# A minibinder against Pseudomonas KaiB 1

The target is the KaiB 1 protein from Pseudomonas, or possibly one domain of it. Its binding site spans an exposed strand and the neighboring loops and helices. All structures and binding effects described here are computed predictions, and none comes from an experiment.

Target sequence: MEICELRLYVSGNTTRSTRAIQNLRSLCDSEMAGAYTLEVIDIYQNPGAARDAQIIAVPTLMKLKPLPTRLLIGDLSDTATLRSALGIE

Starting binder, 91 residues: SEERREVFEFRLEREEDIERIVEELRRRLGLSDEEAEELRRRLRRALEVKRRIAEGEIPANNPGEEPLYFLMIFELEKRGERRRFALRVFL

Predicted complex (target, then binder):
């Protein structure tokens, strides 16, 4: 079973940031049984990380592994789109 | 260091908006030529990403009430004082 490596870029501790994190964890916990890692990057606290990733709209989910790299922009509230981005049926 | 003291918001729809935004921020923040050119570069990249989203190359999901935006953080040093500003560019 491949470990899914995820990074979520957010803009501070806002309602939209919190919702995106909750949506992502809820789906991954139910569908992946702990076979994922998630790093949450707050762009205000770590602007260099956003620059190195070449400017991402917020919130943005990046699936780093397994390849290919995928992006999903938004609050991750559309479960079907999130499942598709993560390669989950 | 100081956090998020100045936040600017612009709509960026086409190339012509870039110089308007750059001119406004040069006036308000006293940007050097190098800082203004970096701002132009980031704004052009933002337009490219907007185009890719519109063409379906990057999925975007925005059912919420607030618009999505790019967030760009700039750090300036003037007279030995470090300042930070944030620019929100709406998708």
């Amino acid at each position: 079973m491949e470990i899914c490596e995820l990074r979520l870029y957010v803009s501070g501790n806002t309602t939209r940031s919190t919702r995106a994190i909750q949506n992502l964890r809820s789906l991954c916990d139910s569908e992946m049984a702990g076979a994922y890692t998630l790093e949450v990057i707050d762009i205000y606290q770590n602007p260099g990380a956003a620059r190195d990733a070449q400017i991402i709209a917020v919130p943005t989910l990046m699936k780093l592994k397994p390849l290919p790299t995928r992006l999903l922009i938004g609050d991750l509230s559309d479960t079907a789109t999130l499942r598709s981005a993560l390669g989950i049926e | 260091s100081e956090e998020r003291r100045e936040v600017f918001e612009f709509r960026l729809e086409r190339e012509e908006d870039i110089e308007r935004i750059v001119e406004e921020l040069r006036r308000r923040l006293g940007l050097s030529d190098e800082e203004a050119e970096e701002l132009r570069r980031r704004l052009r990249r933002a337009l490219e990403v907007k185009r890719r989203i519109a063409e379906g190359e990057i999925p975007a999901n925005n059912p919420g009430e607030e618009p999505l935006y790019f967030l760009m953080i700039f750090e300036l040093e003037k007279r030995g004082e470090r300042r930070r500003f944030a620019l929100r560019v709406f998708l």

The starting binder pairs its second strand with the target's backbone at Ile73, while its third strand runs past target Ile43, Tyr44 and Ile56 to Val58. Each step mutates the reference, meaning the best design so far, and is compared with it.

## The second and third binder strands

In step 1, the binder is modified through p.Pro59Trp, and its predicted affinity for the target rises. Both side chains rest against target Leu72 from the second strand, and both residues keep the backbone hydrogen bond with target Ile73. Elsewhere, binder Arg42 comes into contact with target Arg51. The large indole plausibly covers more nonpolar surface, and tryptophan supplies a backbone NH that proline lacks, although the contacts at this stage show little difference. Trp59 is carried forward.

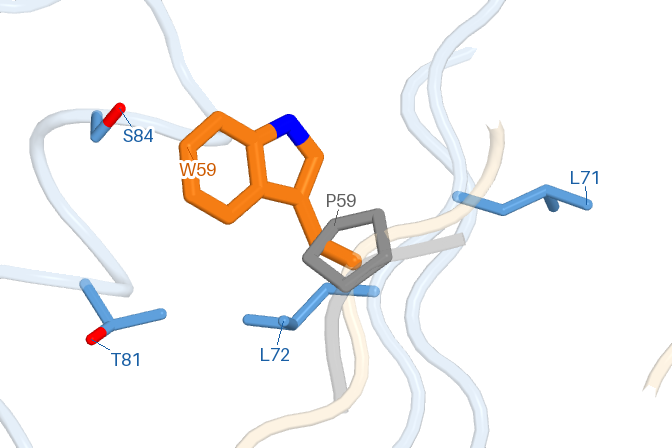
The p.Pro59Trp site with target Leu71, Leu72, Thr81 and Ser84, showing the old side chain in gray, the new one in orange and target residues in blue. In every panel, a dashed line is a polar contact in that particular model; a bond that most other predictions lack is treated as absent in the text.

For the p.Asn62Gln/p.Tyr69Glu variant of step 2, computed affinity improves. In a binder loop, Asn62 only grazes target Arg16 and Asp75, whereas Gln62 lies against target Gly74. On the third strand, Glu69 trades the tyrosine's hydrogen bond to target Ser11 for a salt bridge with target Arg16, keeping its contacts with Val58. Binder Asn61 also gains contacts with target Leu72 and Leu76. Charge pairing is a plausible benefit, but this step cannot divide the credit. Both mutations enter the reference.

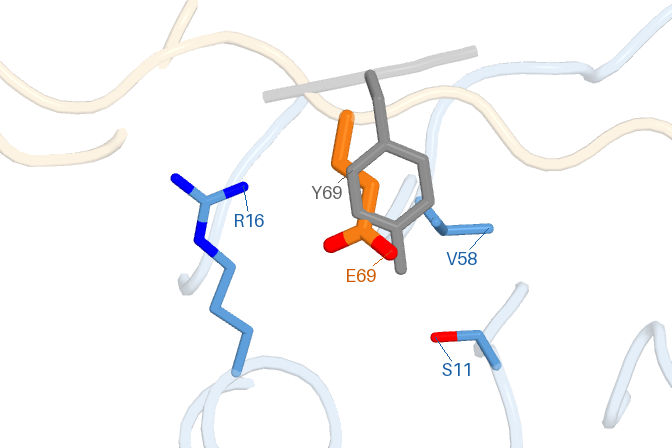
The p.Tyr69Glu mutation beside target Ser11, Arg16 and Val58.

For p.Gln62Met/p.Leu71Lys, in step 3, predicted binding is much lower. Met62 touches target Ile73 as well as Gly74. On the third strand, binder Leu71 sits among target Ser11, Ile43, Tyr44 and Val58, with a backbone bond to Ile56. Lysine keeps this position and hydrogen bonds to Ser11, but binder Glu69 loses its backbone bond with target Val58. A positive charge may suit these surroundings poorly, though either mutation could be responsible. Neither is kept.

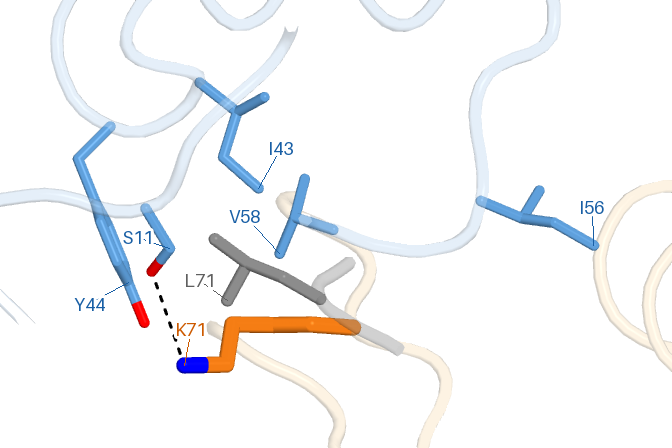
The p.Leu71Lys mutation among target Ser11, Ile43, Tyr44, Ile56 and Val58.

In step 4, the modelled p.Asn61Asp variant looks like a far worse binder than the reference, and it cannot be placed reliably on the target. Asn61, on the second strand, pairs with the backbone of target Ile73, Asp75 and Leu76, and hydrogen bonds to the main chain of Ser77 and Asp78. Aspartate has nearly the same shape, but it lacks the amide donor and would bring a negative charge near two target aspartates. Either change could explain the loss, and Asn61 stays.

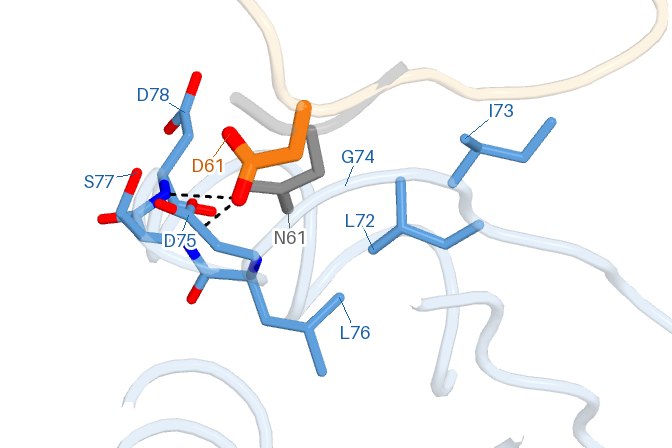
The p.Asn61Asp site alongside target residues Leu72 to Asp78.

Against the target, p.Leu71Phe makes for a much weaker predicted binder in step 5. No dependable bound arrangement emerges, so there are no new contacts to examine. A rigid ring may fit badly where the leucine lies among target Ser11, Ile43, Tyr44 and Val58. The reference is unchanged.

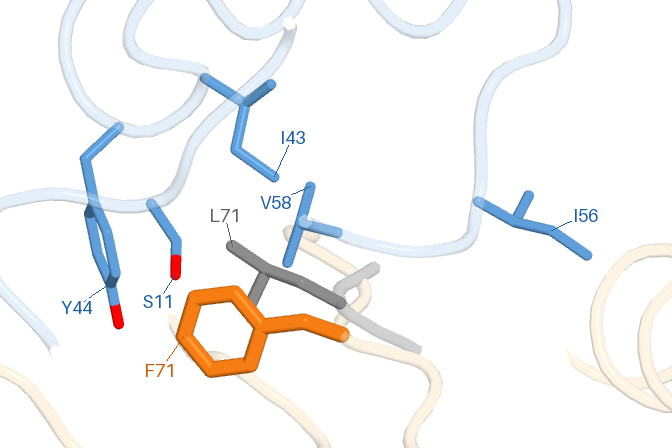
The p.Leu71Phe site with target Ser11, Ile43, Tyr44, Ile56 and Val58.

In a word, the prediction for p.Ala60Pro in step 6 is better. Alanine and proline alike make only marginal contact with target Ile73. The gains appear next door, where binder Trp59 adds a backbone bond with target Leu71 and a contact with Ser84, while binder Asn61 loses touch with target Leu72. Proline may hold this short strand in a shape that suits pairing. Pro60 is retained.

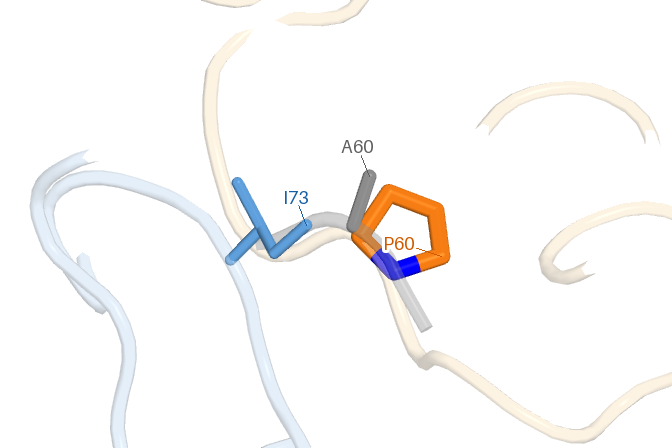
The p.Ala60Pro mutation next to target Ile73.

Step 7 modifies the binder through p.Trp59Met/p.Leu71Ala, and its predicted affinity falls sharply. Trp59 by now covers target Arg70, Leu72, Thr81, Ser84 and Ala85, whereas methionine makes no consistent contact. Ala71 still reaches target Ile43 and Val58, but not Ser11 or Tyr44. The salt bridge from binder Glu69 also disappears, as does the contact of binder Ile58 with target Ile73. Both smaller side chains give up surface, so their effects cannot be separated, and both are discarded.

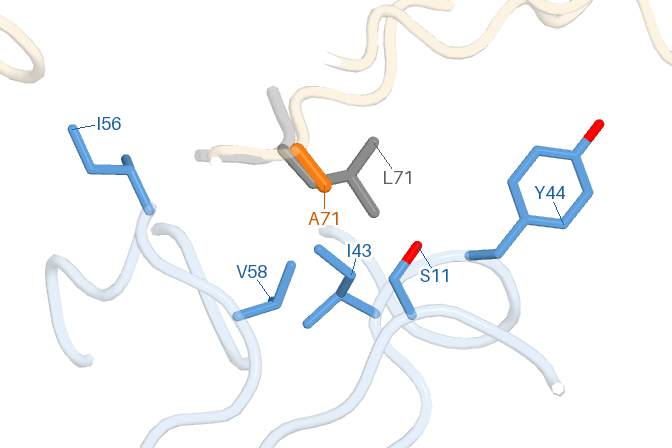
The p.Leu71Ala mutation with target Ser11, Ile43, Tyr44, Ile56 and Val58.

For the p.Glu69Tyr variant of step 8, computed affinity declines steeply. The restored tyrosine leans on target Arg16, but the salt bridge and the contacts with target Val58 are gone. New contacts elsewhere, including binder Val49 with target Ile56, do not compensate. This isolated reversal supports a role for the glutamate in the gain at step 2, and Glu69 remains.

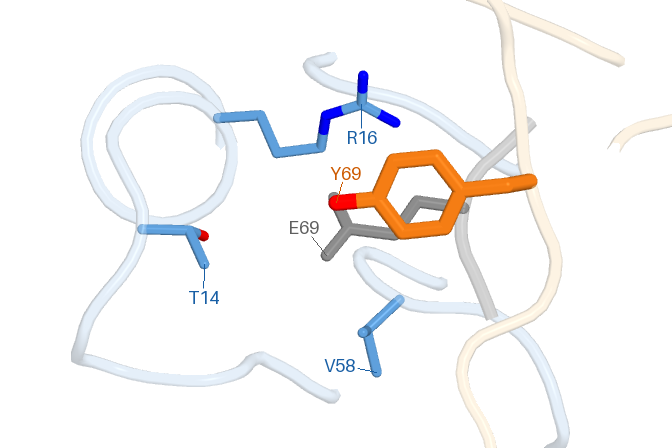
The p.Glu69Tyr mutation near target Thr14, Arg16 and Val58.

## The surface around target Ile73 and its flanks

For p.Val49Ile, in step 9, predicted binding is higher. From the binder's second helix, valine scarcely reaches target Ile73, whereas isoleucine, longer by one carbon, makes full contact. Binder Leu68 also meets that residue, binder Pro63 meets target Ser77, and binder Arg45 hydrogen bonds to the backbone of target Gln54. A salt bridge from binder Glu66 to target Arg16 is lost, but so is a close approach between binder Arg42 and target Arg51, both positive. Better nonpolar coverage probably contributes, and Ile49 joins the reference.

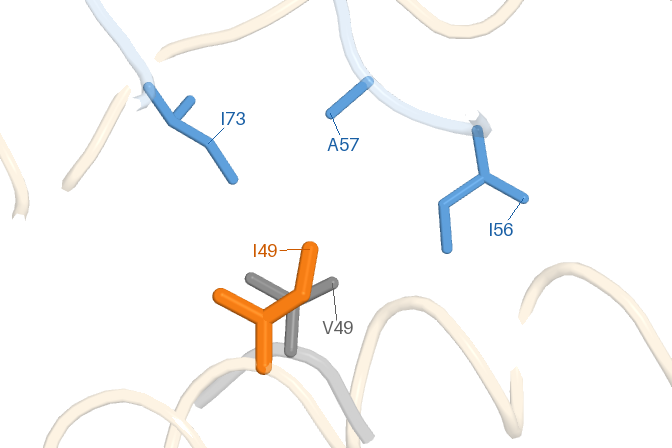
The p.Val49Ile mutation with target Ile56, Ala57 and Ile73.

In step 10, the modelled p.Glu69Pro variant looks like a much poorer binder than the reference. Proline still touches target Arg16 but cannot form the salt bridge, and it may also distort the third strand. Together with the tyrosine result, this suggests that contact with the arginine is insufficient without an opposing charge. Glu69 is kept.

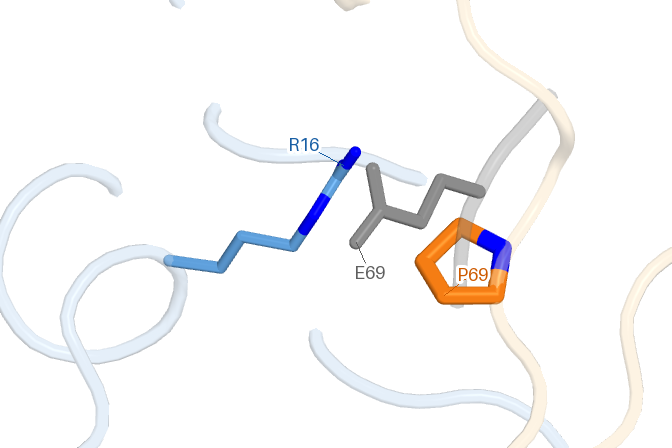
The p.Glu69Pro mutation facing target Arg16.

Against the target, p.Arg5Leu makes for a far worse predicted binder in step 11. Both side chains contact target Tyr44 from a loop near the binder's N terminus, yet the binder as a whole shifts. Its Ile49 and Ile58 lose contact with target Ile73, and Ile58 also leaves target Leu71. These losses may outweigh the regained salt bridge from binder Glu66, though the local contacts do not explain the movement. Arg5 stays.

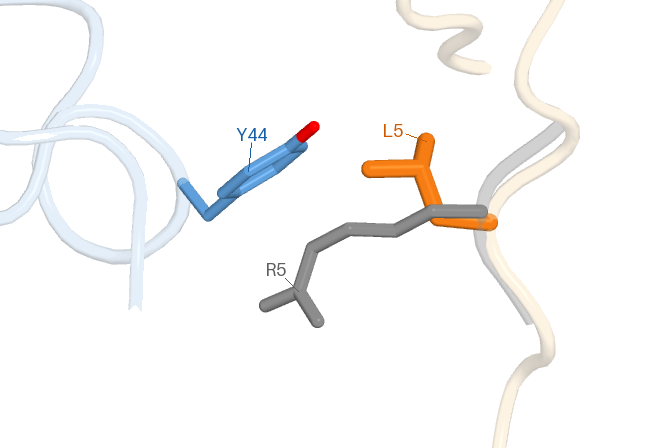
The p.Arg5Leu mutation beside target Tyr44, with the old binder laid onto the new pose.

Summed up briefly, the prediction for p.Trp59Pro in step 12 is much worse. Restoring the original proline leaves the binder without a well-defined position on the target. Proline cannot span the patch from target Arg70 and Leu72 to Ala85, nor donate a backbone hydrogen bond to the target strand. The result agrees with step 1, and Trp59 remains.

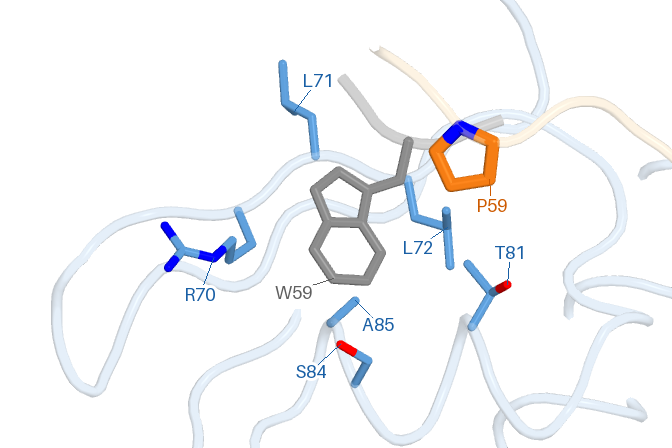
The p.Trp59Pro site with target Arg70, Leu71, Leu72, Thr81, Ser84 and Ala85.

## The third binder strand

Step 13 modifies the binder through p.Leu68Gly, and its expected affinity drops heavily, with the bound arrangement left uncertain. Leu68 lies against target Ile73. Glycine removes that nonpolar side chain and makes the backbone more flexible, so the cost may fall on the interface, the binder's own fold or both. Leu68 is retained.

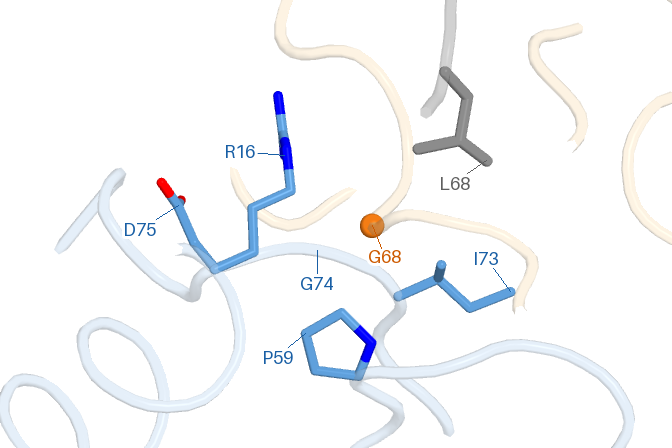
The p.Leu68Gly variant laid onto the earlier design's pose, with target Arg16, Pro59, Ile73, Gly74 and Asp75.

For the p.Leu71Phe variant, tried on the updated reference in step 14, computed affinity again declines markedly. The leucine now contributes only a backbone bond with target Val58. Phenylalanine contacts target Ser11, Ile43, Tyr44 and Val58, and its backbone pairs with Ile56 instead. Meanwhile, the contacts that binder Arg45, Pro63 and Leu68 gained in step 9 disappear. The ring seems to gain local contact at the expense of the wider fit, and it is not kept.

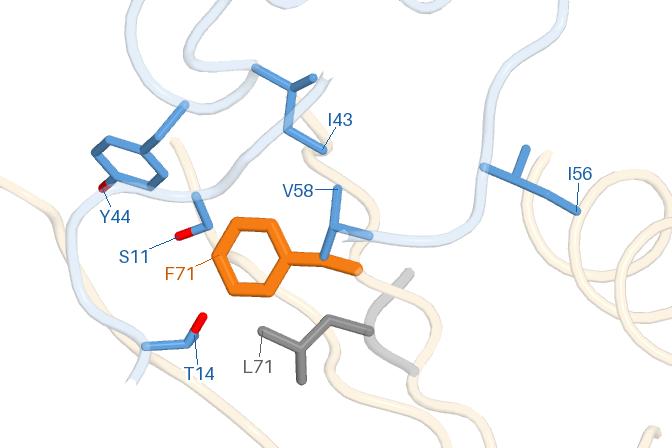
The p.Leu71Phe mutation among target Ser11, Thr14, Ile43, Tyr44, Ile56 and Val58.

For p.Leu71Glu, in step 15, predicted binding is higher. Glutamate preserves the backbone bond with target Val58 and adds a hydrogen bond to Ser11, while the backbone of binder Glu69 gains one to target Arg16. Lysine also reached Ser11 in step 3, in a double mutant that fared poorly, so that bond alone is no guarantee. A flexible acceptor that leaves the strand pairing intact may be what suits this site. Glu71 is carried forward.

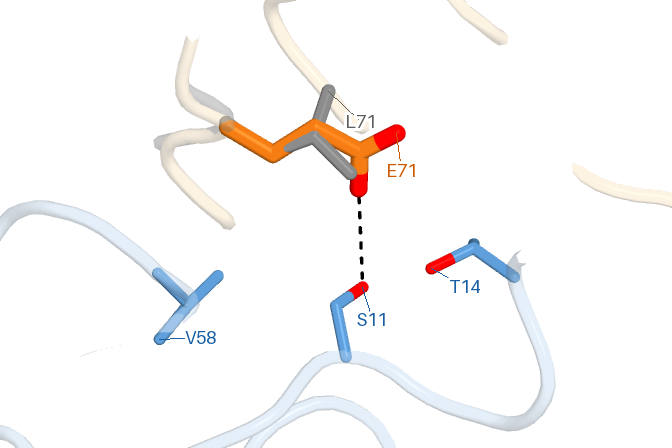
The p.Leu71Glu mutation with target Ser11, Thr14 and Val58.

In step 16, the modelled p.Glu71Asn/p.Ile73Val variant looks like a far worse binder than the reference and has no trustworthy placement on the target. The shorter, neutral Asn71 may fail to reach target Ser11. Valine at binder position 73 would offer less surface to target Ile43 and Tyr44, which the isoleucine contacts. Neither mutation is tested alone, so the cause remains open, and both are dropped.

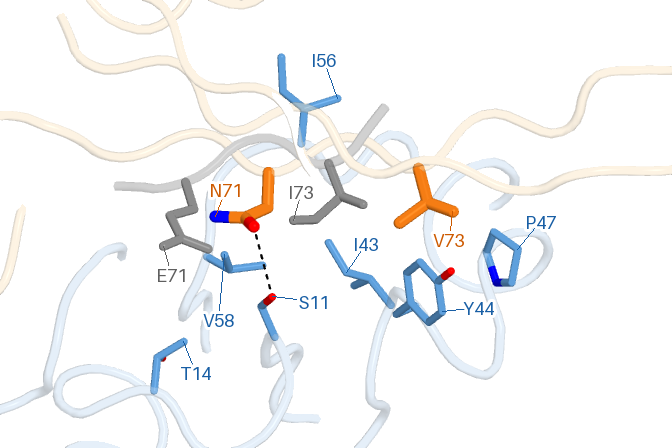
The p.Glu71Asn/p.Ile73Val sites with target Ser11, Thr14, Ile43, Tyr44, Pro47, Ile56 and Val58.

## The whole interface

The best design is that of step 15, carrying p.Val49Ile/p.Pro59Trp/p.Ala60Pro/p.Asn62Gln/p.Tyr69Glu/p.Leu71Glu. It is predicted to bind far better than the starting design, and its interface is modelled with confidence.

Final binder sequence: SEERREVFEFRLEREEDIERIVEELRRRLGLSDEEAEELRRRLRRALEIKRRIAEGEIWPNQPGEEPLEFEMIFELEKRGERRRFALRVFL

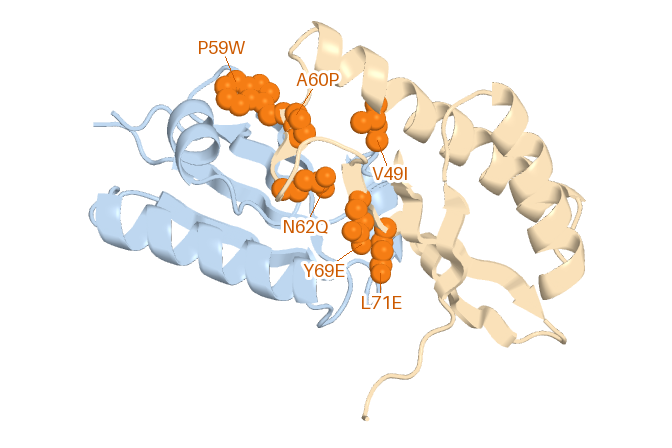
The final complex, with the target in pale blue, the binder in pale orange and the side chains that differ from the start as orange spheres.

The predictions favor a binder that pairs with the target's backbone from Leu71 to Leu76. On the binder, this means a large aromatic at position 59 to cover target Leu72 and the adjacent helix, proline at 60, and a neutral asparagine at 61 for the loop around target Ser77 and Asp78. Target Ile73 is best surrounded by nonpolar side chains, here binder Ile49, Ile58, Leu68 and Phe70.

Along the third strand, the predictions favor glutamate at 69 to pair with target Arg16, and glutamate at 71 to reach target Ser11. Binder Arg5, Ile73 and Arg84 surround target Tyr44, and binder Glu75 pairs with target Arg51, although of these only Arg5 is tested alone.

The changes to avoid are proline at 59, aspartate at 61, glycine at 68, tyrosine or proline at 69, phenylalanine at 71 and leucine at 5. Methionine at 59 or 62, lysine, alanine or asparagine at 71, and valine at 73 fare poorly only in double mutants, so the evidence against each is weaker.